Shaping an antibody interface against a bacterial rhodanese domain-containing protein

A threonine in a loop of the target, a bacterial rhodanese domain-containing protein, sits where the heavy and light chains of an antibody Fv meet. Strands flanking this loop and a nearby helix supply most of the remaining site.

Target sequence: MQIKQITPPEAKAALDADPSAVYLDVRTEMEFAMGHPTGAINVPIASPDSATGGMRLNPDFLAVAQKVLPKDRPIFCGCQVGQRSQMAAQVLVQAGYTNVANVQGGFGGARDTTGWKAAGLPVSSEAGDDVSYAGLRKKAGL

Starting Fv: VH: DVQLKQSGPGLVQPSQSLSITCTVSGFSLTNKAIHWVRQSPGKGLEWLGVISRDGDTKYNAAFISRLTISKDNSKSQVFFKMNSLQANDTGIYYCGRLDERNAFNYWGQGTSVTVSS VL: DIQMTQTTSSLSASLGDRVTISCRASQDIYSLLNWYQQKPDGTVKLLIYYANKLESGVPSRFSGSGSGTDYSLTISNLEQEDIATYFCQQGYSRYGTFGGGTKLEIK

Co-folded model of the target and the binder:
Amino acid sequence: MQIKQITPPEAKAALDADPSAVYLDVRTEMEFAMGHPTGAINVPIASPDSATGGMRLNPDFLAVAQKVLPKDRPIFCGCQVGQRSQMAAQVLVQAGYTNVANVQGGFGGARDTTGWKAAGLPVSSEAGDDVSYAGLRKKAGL
Amino acid sequence: DVQLKQSGPGLVQPSQSLSITCTVSGFSLTNKAIHWVRQSPGKGLEWLGVISRDGDTKYNAAFISRLTISKDNSKSQVFFKMNSLQANDTGIYYCGRLDERNAFNYWGQGTSVTVSS
Amino acid sequence: DIQMTQTTSSLSASLGDRVTISCRASQDIYSLLNWYQQKPDGTVKLLIYYANKLESGVPSRFSGSGSGTDYSLTISNLEQEDIATYFCQQGYSRYGTFGGGTKLEIK
Repeated sequence: MQIKQITPPEAKAALDADPSAVYLDVRTEMEFAMGHPTGAINVPIASPDSATGGMRLNPDFLAVAQKVLPKDRPIFCGCQVGQRSQMAAQVLVQAGYTNVANVQGGFGGARDTTGWKAAGLPVSSEAGDDVSYAGLRKKAGL
Repeated sequence: DVQLKQSGPGLVQPSQSLSITCTVSGFSLTNKAIHWVRQSPGKGLEWLGVISRDGDTKYNAAFISRLTISKDNSKSQVFFKMNSLQANDTGIYYCGRLDERNAFNYWGQGTSVTVSS
Repeated sequence: DIQMTQTTSSLSASLGDRVTISCRASQDIYSLLNWYQQKPDGTVKLLIYYANKLESGVPSRFSGSGSGTDYSLTISNLEQEDIATYFCQQGYSRYGTFGGGTKLEIK
């Protein structure tokens, strides 16, 4: 199973061309609040785990995503650098999502890929109930 | 360049204690946790415990009565001590570091331990 | 606890062969499955993460596949340096667990 890879400029173009397409920001709520792609929604895949030095997976990720994202909608998963969003895309595809891509370089960029912010693409700090994890979680009945 | 280098004895008498030191470089122990894993004949790899960046420990329940993990941040050293060794404690002991993928991307070179009977 | 099972404990193959090593999880781990190589000298390195992503510097003859509970590591065109023990490990739970290992020998 191969996850489609897309750059931030390609993701922006696809989002502009299709109103049904969604940028799914899988970073922490704090990262999202500090700045995110304009129009993105936030469902965190994981958070840092200080006890292990790894990540603590969000047990509600799929339950929330399935309530707020139709399975046939184009979904672009983005995180800070592209690794957490690869994990999220794999979870979604296994759960029956058919049109999922990983945003290479994410919001902040990776060693050899330019991120959303450095590419000069639109950034927002909007955190209302329609985009924030707290709001989406409530919408999902959690 | 992240490295984990292990030292400690290779041959241990039954009922004695095993002590291994894991010396790290390329990062600070105040920022990362260190795990301990062993490989024994017939059992594969077995997680033993972890010391967090803050010095808090968690142990595999099977080892909690005889395992102590501690560290000295200023010396970049993590200390593994296991008491009351038995023949079935023979194996290779590793320190390791977990990353955001929940994968061990850095391992010590291993300490081969034989418990003679 | 999530149990990881590698039913084949040892496996013999010839140079140039294609070899597949299986790993099964006791529950869905959402492809959060890592593979490690332990060389005869005891050194261990990460080969595969997220079930099918190659770690940097790992030869392309290594590949991973699977989803849900069933996963496999494939080595195409087996080479002498591939003599090792291969372990799977799930990264889904907080304290990930390992499979029992599969020792690969070349005859």

Antibody residues carry the prefix H: (heavy) or L: (light), and target residues have none. Numbering runs sequentially along each chain, without an antibody scheme. All structures and effects come from computational prediction of the interface, not from measurement. The starting Fv is the initial working design.

1. The first design combines H:Asn102Leu in CDR-H3 with L:Tyr49Val in the framework. H:Asn102 hydrogen-bonds to the backbone of Met55, while L:Tyr49 only grazes Gln83. Predicted binding with the pair worsens sharply. No reliable pose emerges. Leucine's side chain cannot make the hydrogen bond and valine removes an aromatic ring, so either substitution could be responsible.

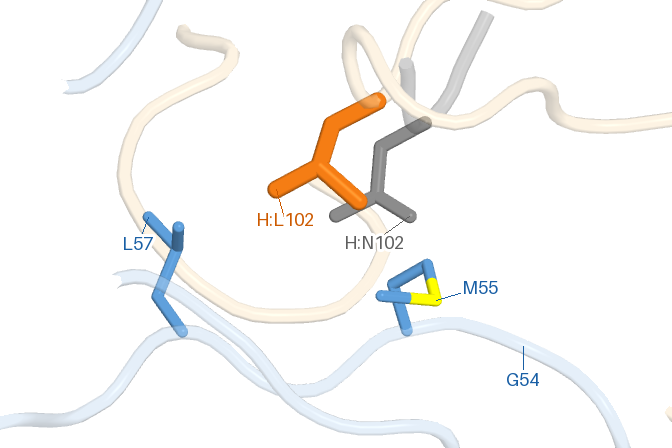
H:Asn102Leu is shown with the old side chain gray, the new one orange, and target residues Gly54, Met55 and Leu57 blue. In every panel, a dashed line is a polar contact in that particular model; some don't hold up in repeat predictions, and the text doesn't count them.

2. L:Tyr30Leu replaces a CDR-L1 ring that rests on Val91 in the target helix. On evaluation, it neither helps nor hurts predicted binding appreciably, and is not kept. Leucine only brushes Val91 and Gln94, and L:Tyr50 loses its packing against Gln90. The ring's contact therefore seems dispensable.

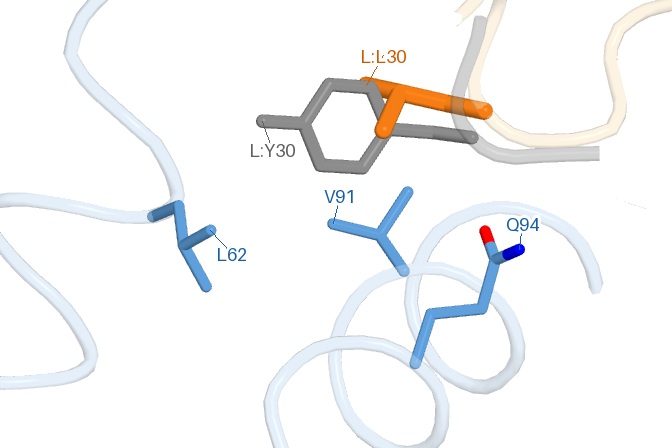
L:Tyr30Leu is shown with Leu62, Val91 and Gln94.

3. H:Arg53Lys alters a CDR-H2 residue that just reaches Ser50. In this model, the substitution appears to leave the Fv no better or worse at binding, and arginine stays. Lysine preserves both the positive charge and the faint contact, as befits a conservative exchange at the rim.

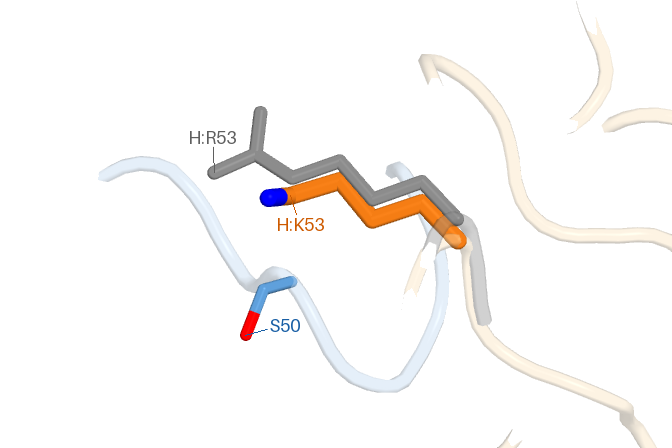
H:Arg53Lys is shown beside Ser50.

4. L:Tyr92Trp enlarges a CDR-L3 residue lying against Leu57. The predicted outcome is a greatly destabilized complex. Without a dependable pose, the cause is uncertain, but the broader, rigid indole may not fit the space that tyrosine occupies.

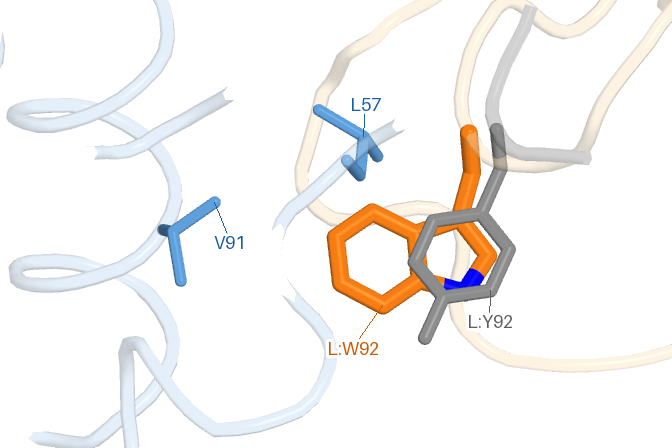
L:Tyr92Trp is shown with Leu57 and Val91.

5. H:Asn102Arg changes the partner of the Met55 backbone, while L:Ser31Ala changes a CDR-L1 serine that hydrogen-bonds to Gln94 and, through its backbone, to Gln90. With both in place, the Fv is predicted to underperform the working design. Arginine keeps the Met55 bond and reaches Leu57, but alanine merely touches Gln94. Although L:Asn52 gains a bond to Gln90, H:Leu98 loses its packing against Gly54, as does L:Arg94 against Asp49 and Arg56. The cost could arise at either position.

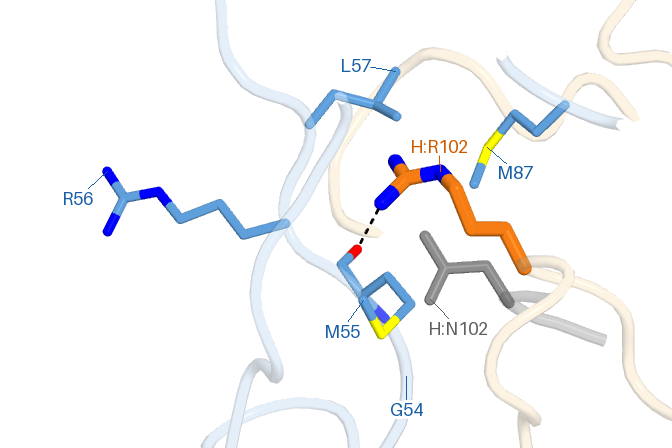
H:Asn102Arg is shown with Gly54, Met55, Arg56, Leu57 and Met87.

6. H:Val50Leu enlarges a CDR-H2 residue that skims Ala51 and Thr52, and L:Tyr30Asn removes the ring beside Val91. Computed binding with these substitutions worsens greatly. The Fv adopts a different pose, with H:Leu50 against Gly53 and L:Asn30 against Met34 and Phe107. The original fit appears disrupted, though neither substitution can be singled out.

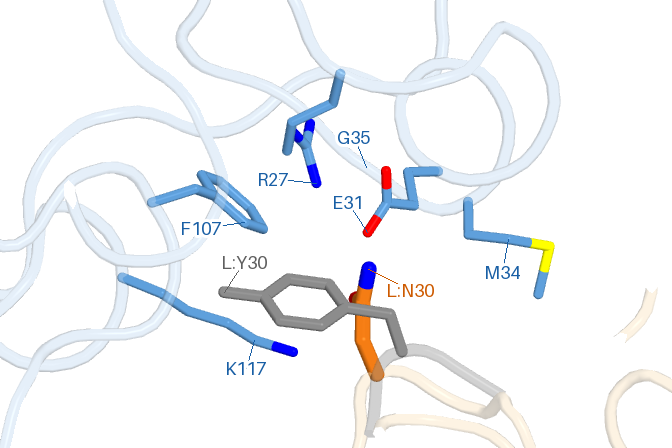
L:Tyr30Asn is shown near Glu31, Met34 and Phe107, with the old binder laid onto the new pose.

7. H:Glu100Tyr changes a CDR-H3 residue lying on Met55, and L:Tyr50Thr shortens a CDR-L2 residue spanning Gln86, Met87 and Gln90. Evaluated together, they hurt predicted binding badly. H:Tyr100 contacts Met55 and Gln83, but L:Thr50 scarcely reaches Gln90. Packing also disappears between H:Arg101 and Gln83 and between L:Arg94 and Asp49. Uncovering the helix is one plausible cost, and crowding CDR-H3 another.

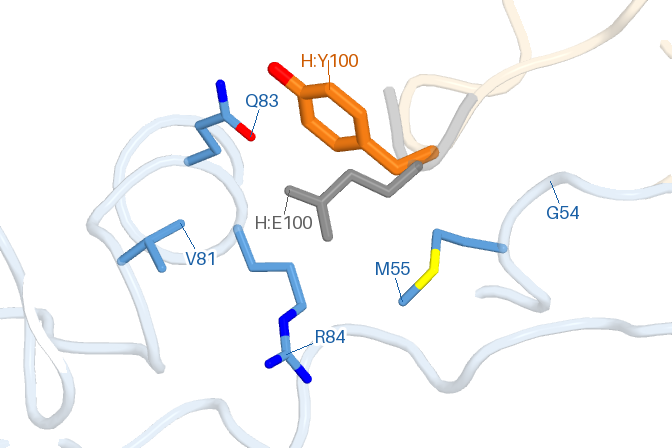
H:Glu100Tyr is shown with Met55, Val81, Gln83 and Arg84.

8. L:Leu32Val trims a CDR-L1 side chain touching Leu57 and Met87, while L:Asn52Leu replaces a CDR-L2 residue hydrogen-bonded to the Met1 backbone. In this model, the pair appears to leave the Fv better at binding, and both enter the working design. Valine retains only Met87, and leucine settles against Met1 and Gln90, while L:Tyr50 gives up its packing on Gln90. New nonpolar contact may outweigh the lost hydrogen bond, but the individual contributions are unresolved.

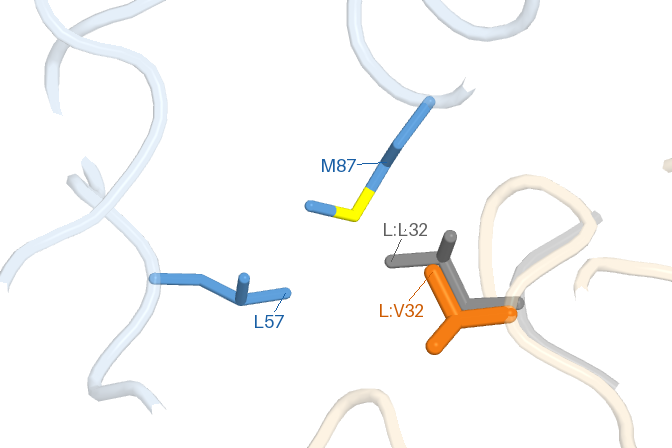
L:Leu32Val is shown with Leu57 and Met87.

9. L:Tyr49Leu changes only the framework tyrosine that grazes Gln83. The computed outcome is strong destabilization of the complex. Leucine makes no consistent target contact, yet losing so faint a touch hardly explains the effect. The ring may support neighbouring binding loops, which would also fit the valine result in design 1.

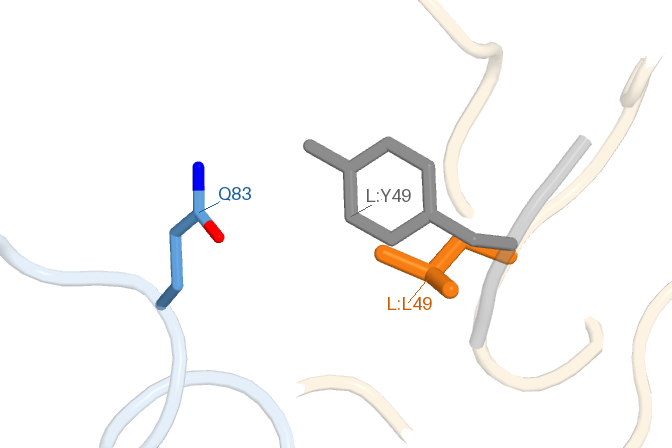
L:Tyr49Leu is shown beside Gln83.

10. H:Leu98Ile and H:Asn102Tyr both alter CDR-H3, where leucine now lies against Thr52 and Gly54 and asparagine bonds to the Met55 backbone. With these in place, the Fv is predicted to fall far short of the working design. Its position on the target cannot be assigned with confidence. Branching near the backbone at H:98 or a bulky ring at H:102 could obstruct the close approach to the target strand.

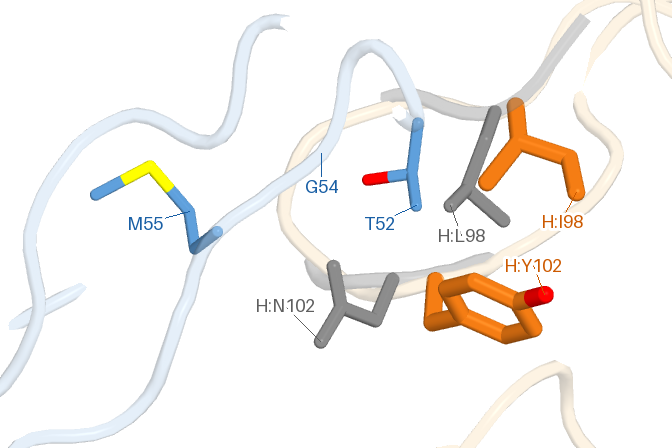
H:Asn102Tyr and H:Leu98Ile are shown with Thr52, Gly54 and Met55, with the variant laid onto the earlier design's pose.

11. L:Tyr92Arg exchanges the ring on Leu57 for a long, charged side chain. Predicted binding with this substitution improves, and it joins the working design. Arginine maintains the Leu57 contact, and nearby L:Arg94 gains packing against Thr52. A flexible chain may let CDR-L3 settle in a way that tyrosine and the larger tryptophan do not.

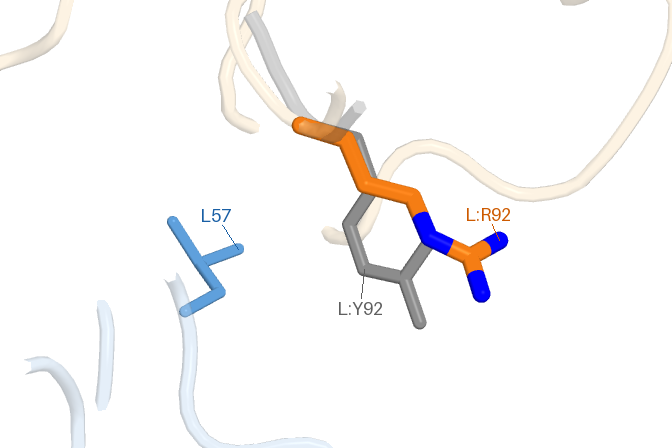
L:Tyr92Arg is shown beside Leu57.

12. L:Tyr30Leu returns, paired with L:Ser31Thr. In the working design, the tyrosine rests on Val91 and the serine on Gln90. On evaluation, the pair helps predicted binding, and both are carried forward. Leucine lightly touches Leu57, Val91 and Gln94, while threonine both packs against Gln90 and hydrogen-bonds to it. Since L:Tyr30Leu alone is neutral in design 2, threonine's combination of methyl and hydroxyl is the likelier source of the gain, although the background differs.

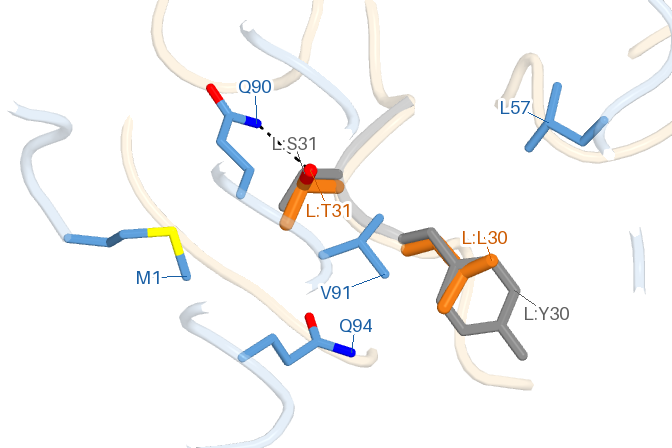
L:Ser31Thr and L:Tyr30Leu are shown with Leu57, Gln90, Val91 and Gln94.

13. H:Ala33Ile enlarges a CDR-H1 residue touching Thr52. Its companion, L:Arg94Ile, replaces a CDR-L3 arginine that contacts Thr52 and forms a salt bridge with Asp49, close to the like-charged Arg56. In this model, the pair appears to leave the Fv much worse at binding. H:Ile33 contacts Ala51 and Thr52, and L:Ile94 contacts Asp49, Thr52 and Arg56. Losing the salt bridge may cost more than relief from repulsion returns, or the larger H:33 may crowd the loop.

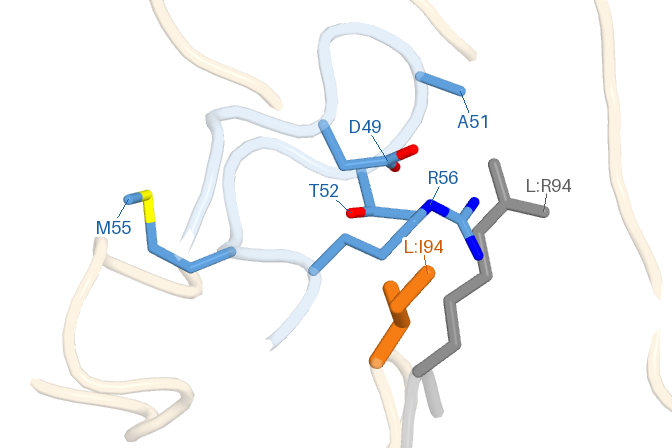
L:Arg94Ile is shown with Asp49, Thr52 and Arg56.

14. L:Leu30Gly removes a side chain skimming Leu57, Val91 and Gln94, and L:Tyr95His shrinks a CDR-L3 ring lying on Thr52. Modelled binding with both worsens steeply. Glycine hardly reaches Val91, and histidine only grazes Thr52. Gln94 loses its hydrogen bonds to L:Asp28 and the L:Gly68 backbone, and L:Thr31 no longer packs against Gln90. A loosened CDR-L1 and poorer cover for Thr52 may both contribute.

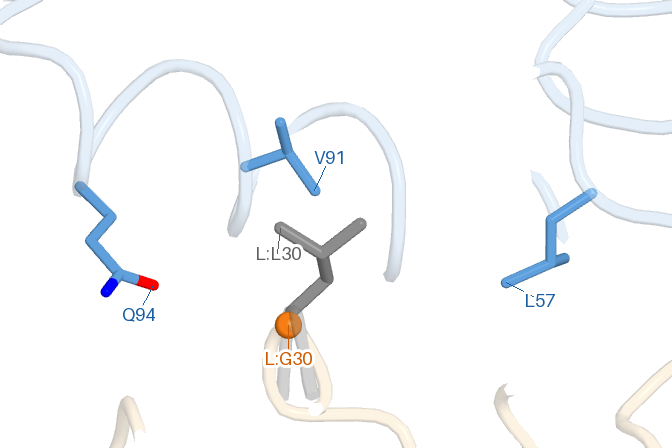
L:Leu30Gly is shown with Leu57, Val91 and Gln94.

15. H:Asp99Asn neutralizes a CDR-H3 residue in marginal contact with Gly53 and Gly54. With it in place, the Fv is predicted to underperform the working design by a wide margin. Asparagine keeps those faint contacts, but H:Arg101 trades packing for a hydrogen bond at Gln83, and packing is lost between L:Thr31 and Gln90 and between L:Tyr50 and Gln86. These indirect changes suggest that the carboxylate helps organize the binding loops.

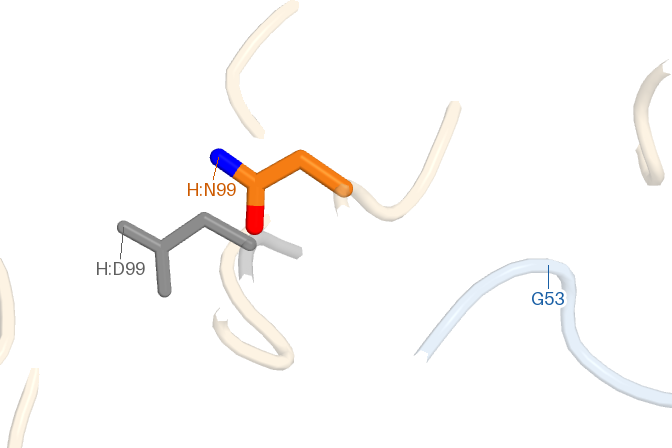
H:Asp99Asn is shown beside Gly53.

Design 12 is the best overall, with far better predicted binding than the starting Fv and a confidently modelled interface. It carries L:Tyr30Leu, L:Ser31Thr, L:Leu32Val, L:Asn52Leu and L:Tyr92Arg.

Final Fv: VH: DVQLKQSGPGLVQPSQSLSITCTVSGFSLTNKAIHWVRQSPGKGLEWLGVISRDGDTKYNAAFISRLTISKDNSKSQVFFKMNSLQANDTGIYYCGRLDERNAFNYWGQGTSVTVSS VL: DIQMTQTTSSLSASLGDRVTISCRASQDILTVLNWYQQKPDGTVKLLIYYALKLESGVPSRFSGSGSGTDYSLTISNLEQEDIATYFCQQGRSRYGTFGGGTKLEIK

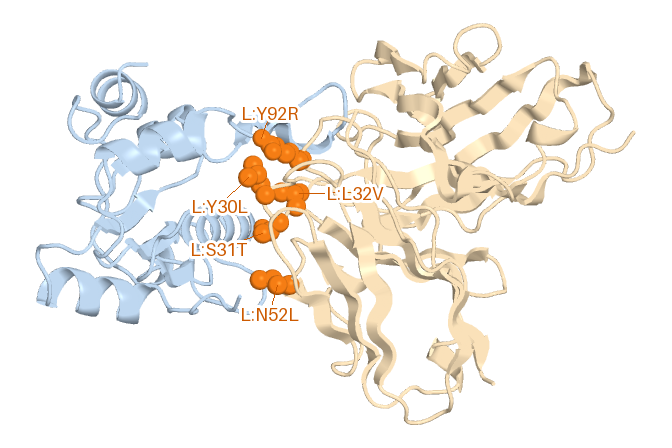
The whole final complex is shown with the target pale blue, the binder pale orange, and side chains that differ from the start as orange spheres.

The predictions favor a binder that holds both the Thr52 loop and the helix. Around the loop, they favor small H:Ala33 and aromatic L:Tyr95 against Thr52, H:Leu98 against Gly54, and positive L:Arg94 opposite Asp49. Polar H:His35 and H:Asn102 supply hydrogen bonds to the target backbone, and flexible L:Arg92 suits Leu57.

Along the helix, they favor aromatic L:Tyr50 over Gln86 and Met87, compact L:Val32 on Met87, nonpolar L:Leu52 against Met1 and Gln90, and L:Thr31 bonding to Gln90. L:Asp28 and the L:Gly68 backbone engage Gln94, while H:Glu100 pairs with Arg84 and H:Arg101 lies on Gln83.

The predictions argue against tryptophan at L:92 and against replacing L:Tyr49 or H:Asp99, however little these two touch the target. Less certainly, because the evidence comes from paired substitutions, they also disfavor replacing H:Asn102, shrinking L:Tyr50 or L:Tyr95, removing the charge at L:94, and placing glycine or asparagine at L:30.